# A minibinder interface with a RelE/ParE family toxin

The target is a RelE/ParE family toxin from a type II toxin-antitoxin system of a Caldilineaceae bacterium. Its site combines a strand available for backbone pairing with a helical surface carrying both hydrophobic and charged side chains.

Target sequence, possibly one domain of the protein: MFRLAWSKEVLNYLKDNQGLINQLELAFADLRQSSSGLPPYGIVDEGIGADHYIWRIHGHAILIRKGVDHGHPKLWSEAIKPIAPDFFE

Starting minibinder, 90 residues: SIKYVLVNKIKEINGKLIVKKMLVSLEEFKKLIKENPDEYFPSAIIYEDGEIDYDNTDYLMKLVRKEYSKKEKKKLDKSYKKLKKLLKKQ

In silico complex, binder last:
């Protein structure tokens, strides 16, 4: 099971967007239980680097880094932004 | 050190349990639990470095109640057990 961390940017966003918290807590519960550290659902863009991906869920894009911290698998949510309609093409 | 708490705000409406999740500071959590111990149950701790801890919320409650009177501790412990049981059934 992966350990999770949310960056200061992500935490500040969630403080200002409390309505999103329930949806993300459920999604990250499923993510942390994944064997690969990749999301079981949603749109996943892995093309941005070897240890990063973007998870698109609930109208948001979340930048996630996958790695190891003190011998334990860990996922860092480094950034989050809302998705504009024209962003999808 | 502890920066935030993810909290379940709990209501019972028509025999159904309604749970709303909130992200609050540690100080705000202390106030919520003191004023309305029957309504709030912690689901996770968030530390200064952003790490999320789902496993030590019982210990958080021990820390928060440390300065409570004997009567306040008894009330909080009763409310905590009740909410824990309700959330387990849902």
């Amino acid at each position: 099971m992966f350990r999770l961390a949310w960056s200061k940017e992500v935490l500040n966003y969630l403080k200002d967007n409390q309505g999103l918290i329930n949806q993300l807590e459920l999604a990250f519960a499923d993510l942390r239980q994944s064997s690969s550290g990749l999301p079981p659902y949603g749109i996943v863009d892995e093309g941005i680097g070897a240890d990063h991906y973007i998870w698109r869920i609930h109208g948001h894009a979340i930048l996630i880094r996958k790695g190891v911290d003190h011998g334990h698998p860990k996922l860092w949510s480094e950034a989050i932004k809302p998705i504009a309609p024209d962003f999808f093409e | 050190s502890i920066k935030y708490v993810l909290v379940n705000k709990i209501k019972e409406i028509n025999g159904k349990l309604i749970v709303k999740k909130m992200l609050v500071s540690l100080e705000e959590f202390k106030k919520l639990i003191k004023e309305n111990p029957d309504e709030y149950f912690p689901s996770a701790i968030i530390y200064e470095d952003g790490e999320i801890d789902y496993d030590n919320t019982d210990y958080l409650m021990k820390l928060v109640r440390k300065e409570y009177s004997k009567k306040e501790k008894k009330k909080l412990d009763k409310s905590y057990k009740k909410l824990k049981k309700l959330l387990k059934k849902q």

Every structure and binding outcome here comes from computation rather than experiment. Each variant makes one change to the reference, meaning the best design so far, which is initially the starting sequence.

## The helical face and the paired strands

Variant 1 has histidine in place of Leu23, on the binder's second strand. It is expected to weaken the complex greatly. The leucine rests against target Leu14 and Lys15 and makes a backbone hydrogen bond to target Gln18. With histidine, the model cannot place the binder reliably, perhaps because a polar ring suits this greasy patch poorly. Leu23 stays.

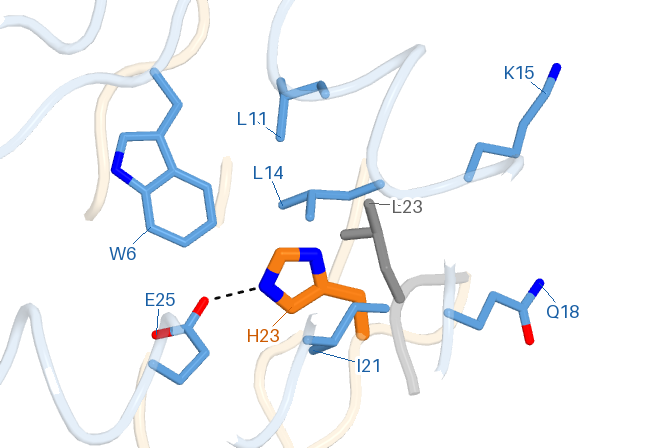
Histidine (orange) in place of binder Leu23 (gray), with target residues in blue, including Leu14, Lys15 and Gln18. Here and below, any dashes link polar atoms that lie close in one sampled model; the discussion ignores those that don't recur across predictions.

For variant 2, glutamate in place of Gly50 on the binder's fourth strand, the model predicts severely impaired binding. The glycine pairs backbone to backbone with target Trp6, whereas the variant has no dependable bound arrangement. Such close strand pairing may leave no room for a side chain, or may need glycine's backbone flexibility. Gly50 is kept.

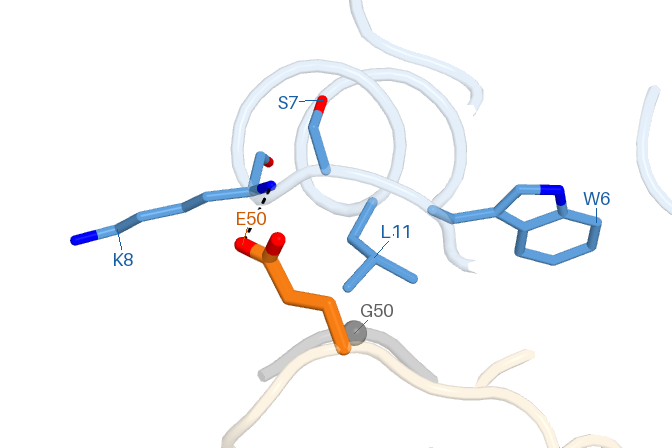
Glutamate in place of binder Gly50, with target Trp6, Ser7, Lys8 and Leu11.

Think of variant 3, valine in place of Ile52 on the same strand, as a predicted downgrade to binding. Both residues pair with the backbone of target Leu4 and lie against target Leu4 and Trp6. Valine is one carbon smaller, so it probably fills the same space less completely. The reference is unchanged.

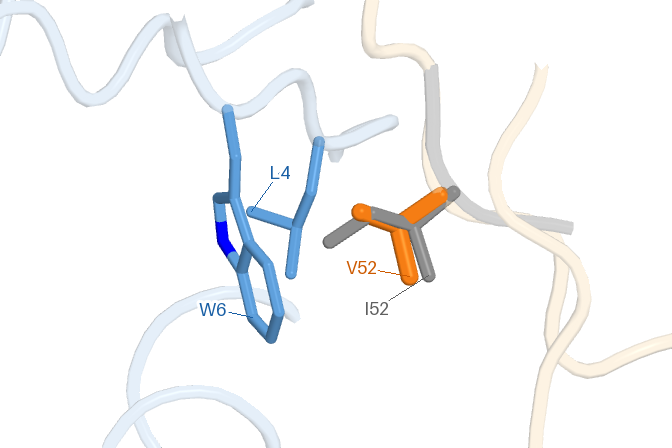
Valine in place of binder Ile52, with target Leu4 and Trp6.

## Along the target's helices

From what the model says, variant 4, glutamate in place of Lys3 on the binder's first strand, likely enhances binding. The lysine has no lasting contact with the target. Glutamate forms a salt bridge with target Lys8, and binder Glu48 gains a backbone hydrogen bond to that same residue. The benefit could come from these contacts or simply from removing a positive charge near another. This variant becomes the reference.

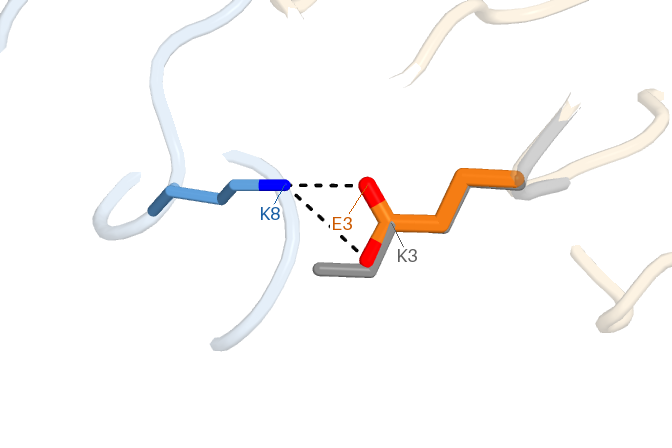
Glutamate in place of binder Lys3, with target Lys8.

Variant 5, phenylalanine in place of Lys21 on the binder's second strand, is expected to weaken the complex. The lysine lies along target Asn22 and Glu25, forming a salt bridge with the latter. Phenylalanine touches both and adds a backbone hydrogen bond to Asn22, while binder Leu23 reaches target Ile21. However, the salt bridge disappears, as does the hydrogen bond from binder Ser43 to target Glu25. A bulky, rigid ring may sit awkwardly here, and the change is dropped.

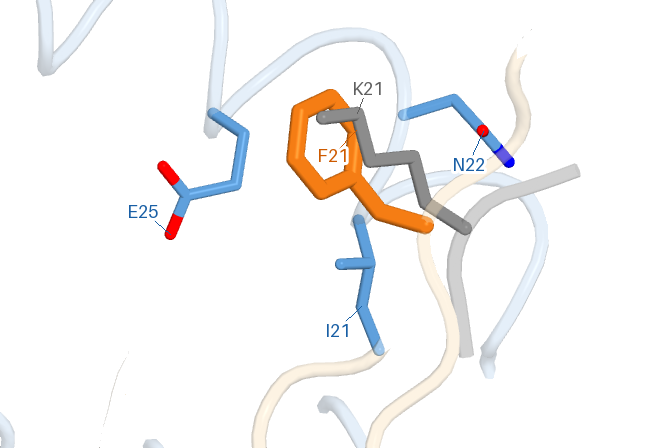
Phenylalanine in place of binder Lys21, with target Ile21, Asn22 and Glu25.

The model's output for variant 6, leucine in place of Tyr4 on the binder's first strand, is greatly impaired binding. Both side chains contact target Leu11 and Lys15, but leucine lacks tyrosine's hydrogen bond to Lys15. Elsewhere, binder Leu6 parts from target Trp6, and binder Leu23 loses its contact with target Leu11 and its bond to target Gln18. The tyrosine seems to help seat its neighbours, and it stays.

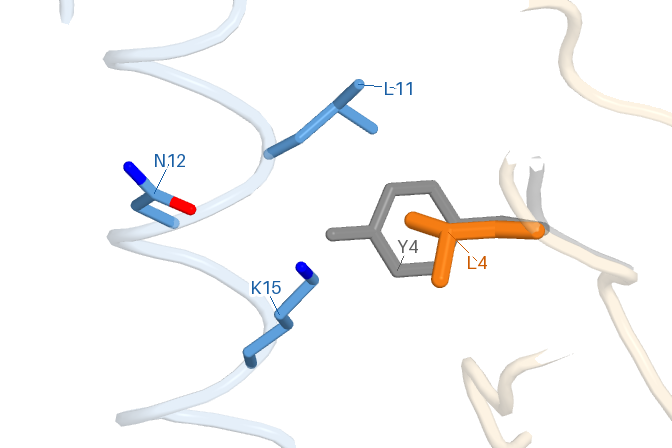
Leucine in place of binder Tyr4, with target Leu11, Asn12 and Lys15.

Variant 7, glutamate in place of binder Lys21, can be read as roughly neutral for predicted binding. Glutamate contacts target Ile21 and Glu25, so the salt bridge to Glu25 gives way to two nearby negative charges. Binder Ser43 also loses its hydrogen bond. That this costs so little suggests that neither link to Glu25 contributes much on balance. The reference keeps Lys21.

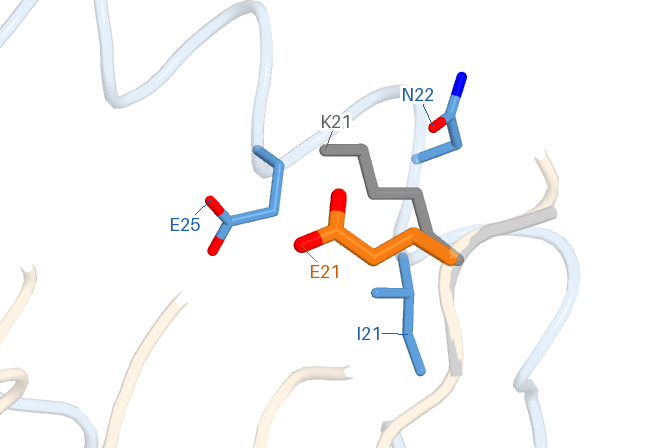
Glutamate in place of binder Lys21, with target Ile21, Asn22 and Glu25.

## The charged rim

According to the model, variant 8, tyrosine in place of Glu51 on the binder's fourth strand, likely diminishes binding. The glutamate lies against target Lys74 and forms a salt bridge with it, although it is also near the negative charge of target Asp69. Tyrosine leans on target Arg3 instead. The exchange appears unfavorable, but the contacts alone do not establish why. Glu51 is retained.

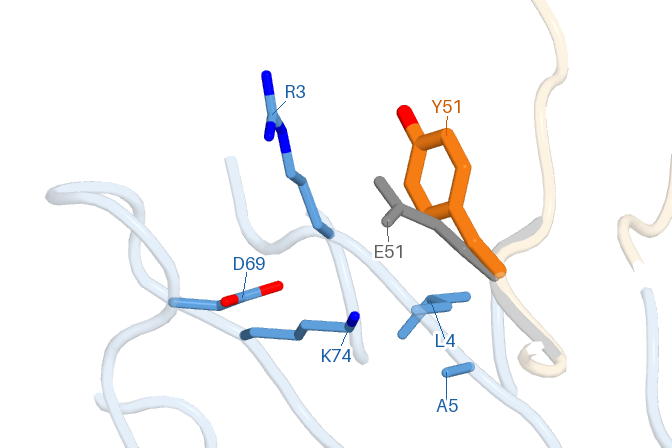
Tyrosine in place of binder Glu51, with target residues including Arg3, Asp69 and Lys74.

Variant 9, threonine in place of binder Glu3, is expected to leave the complex about as stable as before. Threonine makes no persistent target contact, and target Lys8 loses both the salt bridge and the backbone hydrogen bond with binder Glu48. The earlier gain at this position may therefore owe more to removing lysine than to adding those contacts. Glu3 remains in the reference.

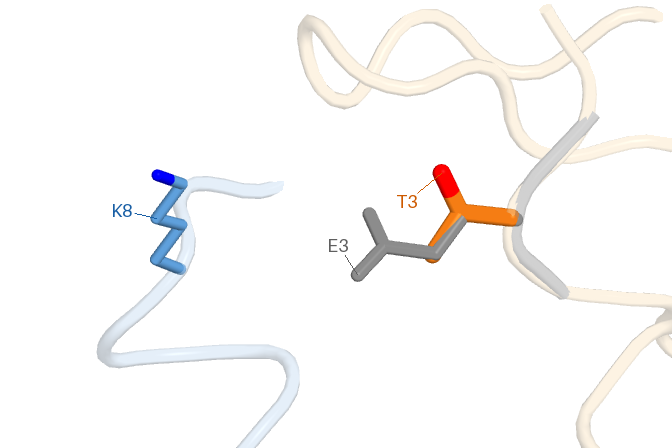
Threonine in place of binder Glu3, with target Lys8.

## Around target Trp6

For variant 10, phenylalanine in place of Leu6 on the binder's first strand, the model reports sharply impaired binding. Leucine rests on target Trp6. Phenylalanine keeps that contact and extends to target Ile21, but binder Ile46 comes away from target Trp6 and binder Leu23 from target Leu11. The larger ring plausibly wedges apart a closely fitted cluster. Leu6 stays.

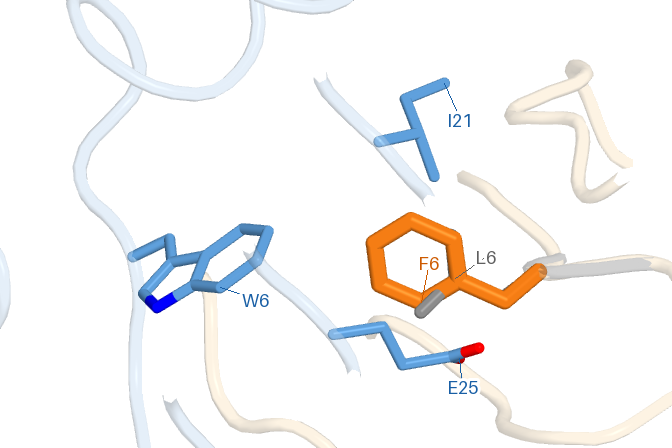
Phenylalanine in place of binder Leu6, with target Trp6, Ile21 and Glu25.

Think of variant 11, methionine in place of binder Ile52, as a large downgrade to modelled binding. Methionine preserves the backbone pairing with target Leu4 and the contacts with target Leu4 and Trp6. Yet binder Leu6 and Ile46 both lose target Trp6, and binder Leu23 loses target Leu11. Taken with the valine result, this suggests a need for isoleucine's particular size and branched shape. Ile52 is kept.

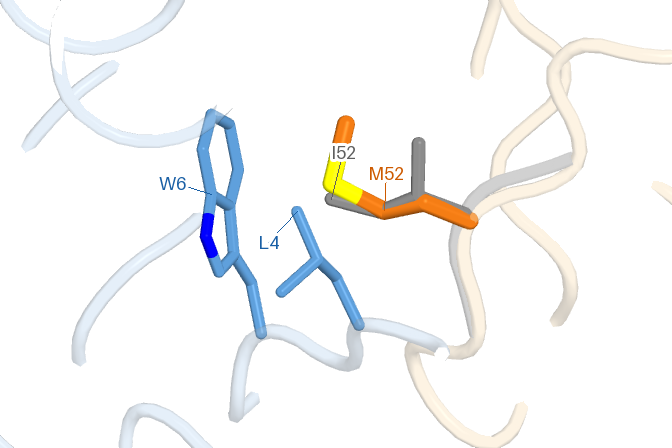
Methionine in place of binder Ile52, with target Leu4 and Trp6.

## The flanks of the site

From what the model says, variant 12, alanine in place of binder Lys21, likely enhances binding. Alanine gives up the salt bridge with target Glu25 and tucks against target Ile21 and Asn22. With phenylalanine unfavorable and glutamate neutral, size seems to matter more than charge: a methyl group may let this strand settle more comfortably against the helix. This variant, carrying both Glu3 and Ala21, becomes the reference.

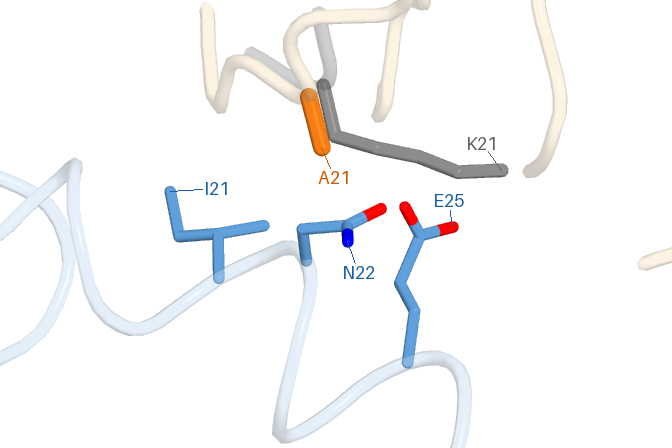
Alanine in place of binder Lys21, with target Ile21, Asn22 and Glu25.

Variant 13, asparagine in place of Lys20 on the binder's second strand, is expected to leave the complex essentially unchanged. Neither side chain engages the target consistently, which probably explains the indifference. The change is not carried forward.

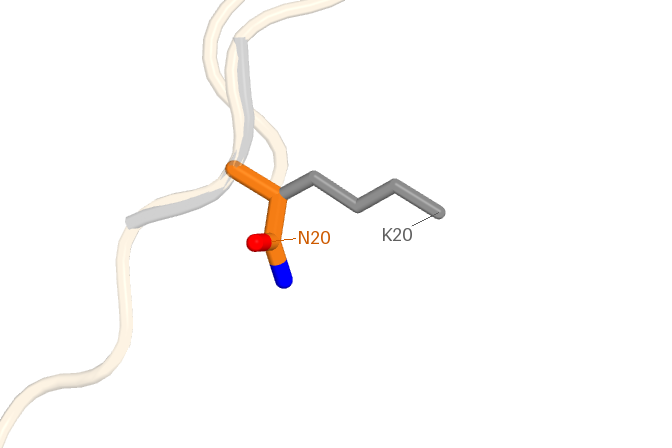
Asparagine in place of binder Lys20, with no target residue near enough to be drawn.

The model's output for variant 14, tryptophan in place of binder Glu51, is largely unaltered binding. Tryptophan only grazes target Arg3, Leu4 and Ala5, and the salt bridge with target Lys74 is gone. Losing that bridge is thus unlikely to be the whole reason for tyrosine's penalty, and the contacts do not explain why the two rings differ. The reference keeps Glu51.

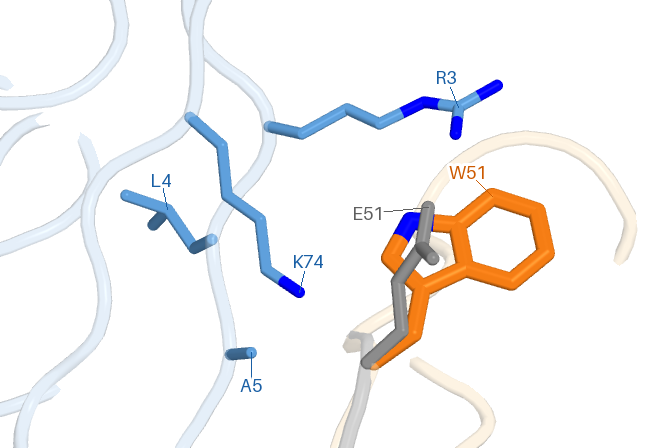
Tryptophan in place of binder Glu51, with target Arg3, Leu4, Ala5 and Lys74.

## Around target Leu11

Variant 15, phenylalanine in place of Ile46 on the binder's third strand, amounts to a major downgrade to predicted binding. Isoleucine spans target Trp6 and Leu11, where strand and helix meet. With phenylalanine, no convincing placement of the binder emerges, possibly because the ring overfills this junction. Ile46 stays.

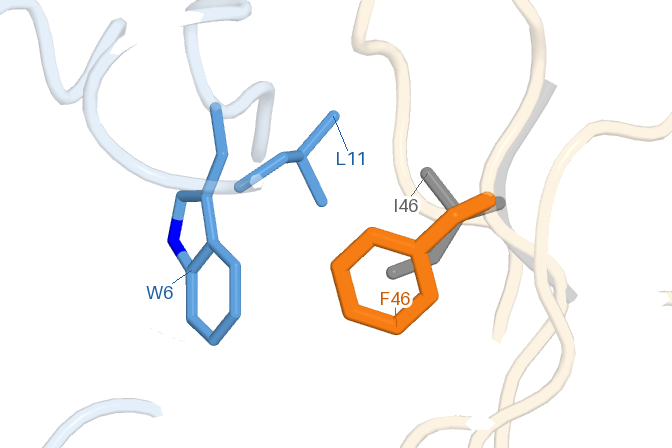
Phenylalanine in place of binder Ile46, with target Trp6 and Leu11.

By the model's account, variant 16, isoleucine in place of binder Leu23, likely diminishes binding. Isoleucine retains the contacts with target Leu11, Leu14 and Lys15 and adds target Ile21. Binder Val19 gains a backbone hydrogen bond to target Asn22, and binder Ile52 reaches target Ala5. Against that, the backbone hydrogen bond to target Gln18 is lost, and binder Leu6 leaves target Trp6. Branching nearer the backbone may shift the fit in a way the added contacts cannot repay. Leu23 is retained.

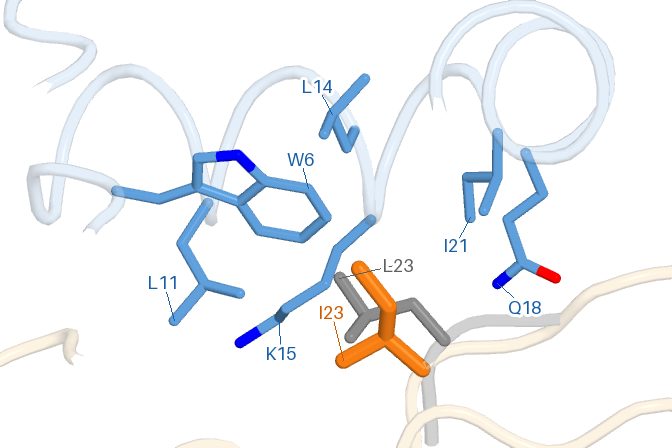
Isoleucine in place of binder Leu23, with target residues including Leu11, Leu14, Lys15, Gln18 and Ile21.

## The whole interface

The best design overall is variant 12, with glutamate in place of Lys3 and alanine in place of Lys21. Its predicted binding is far better than that of the starting design, and its interface is modelled with confidence.

Final sequence: SIEYVLVNKIKEINGKLIVKAMLVSLEEFKKLIKENPDEYFPSAIIYEDGEIDYDNTDYLMKLVRKEYSKKEKKKLDKSYKKLKKLLKKQ

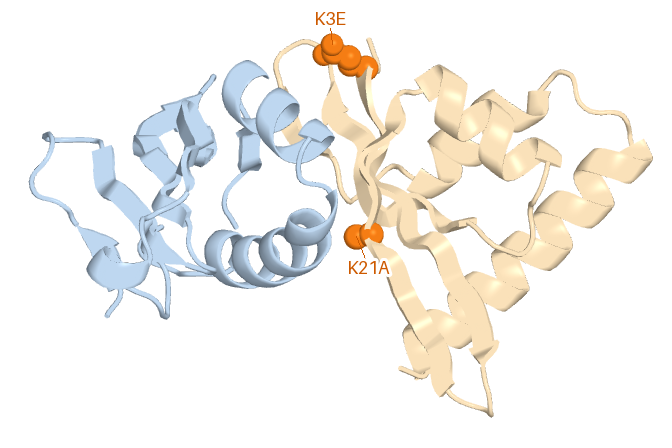
The final complex, with the target in pale blue, the binder in pale orange and the changed side chains, Glu3 and Ala21, as orange spheres.

The predictions favor a binder that pairs with the target's strand and fits closely around target Trp6, Leu11 and Lys15. On the binder, Gly50 and Ile52 supply the pairing, Leu6, Leu23 and Ile46 supply aliphatic packing, and Tyr4 adds an aromatic ring that can also hydrogen bond. Every replacement tried at these positions lowers predicted binding. The things to avoid there are larger rings at 6 and 46, a polar ring at 23, glutamate at 50, leucine at 4, and even modest changes of shape at 23 and 52.

At the edges, the predictions favor a small side chain over a bulky ring at binder position 21, and glutamate or threonine over lysine at position 3, near target Lys8. Binder position 51 accepts glutamate or tryptophan more readily than tyrosine. Each salt bridge tested can be lost at little predicted cost given a suitable replacement, so close fit in the hydrophobic centre appears to matter more than charge pairing at the rim.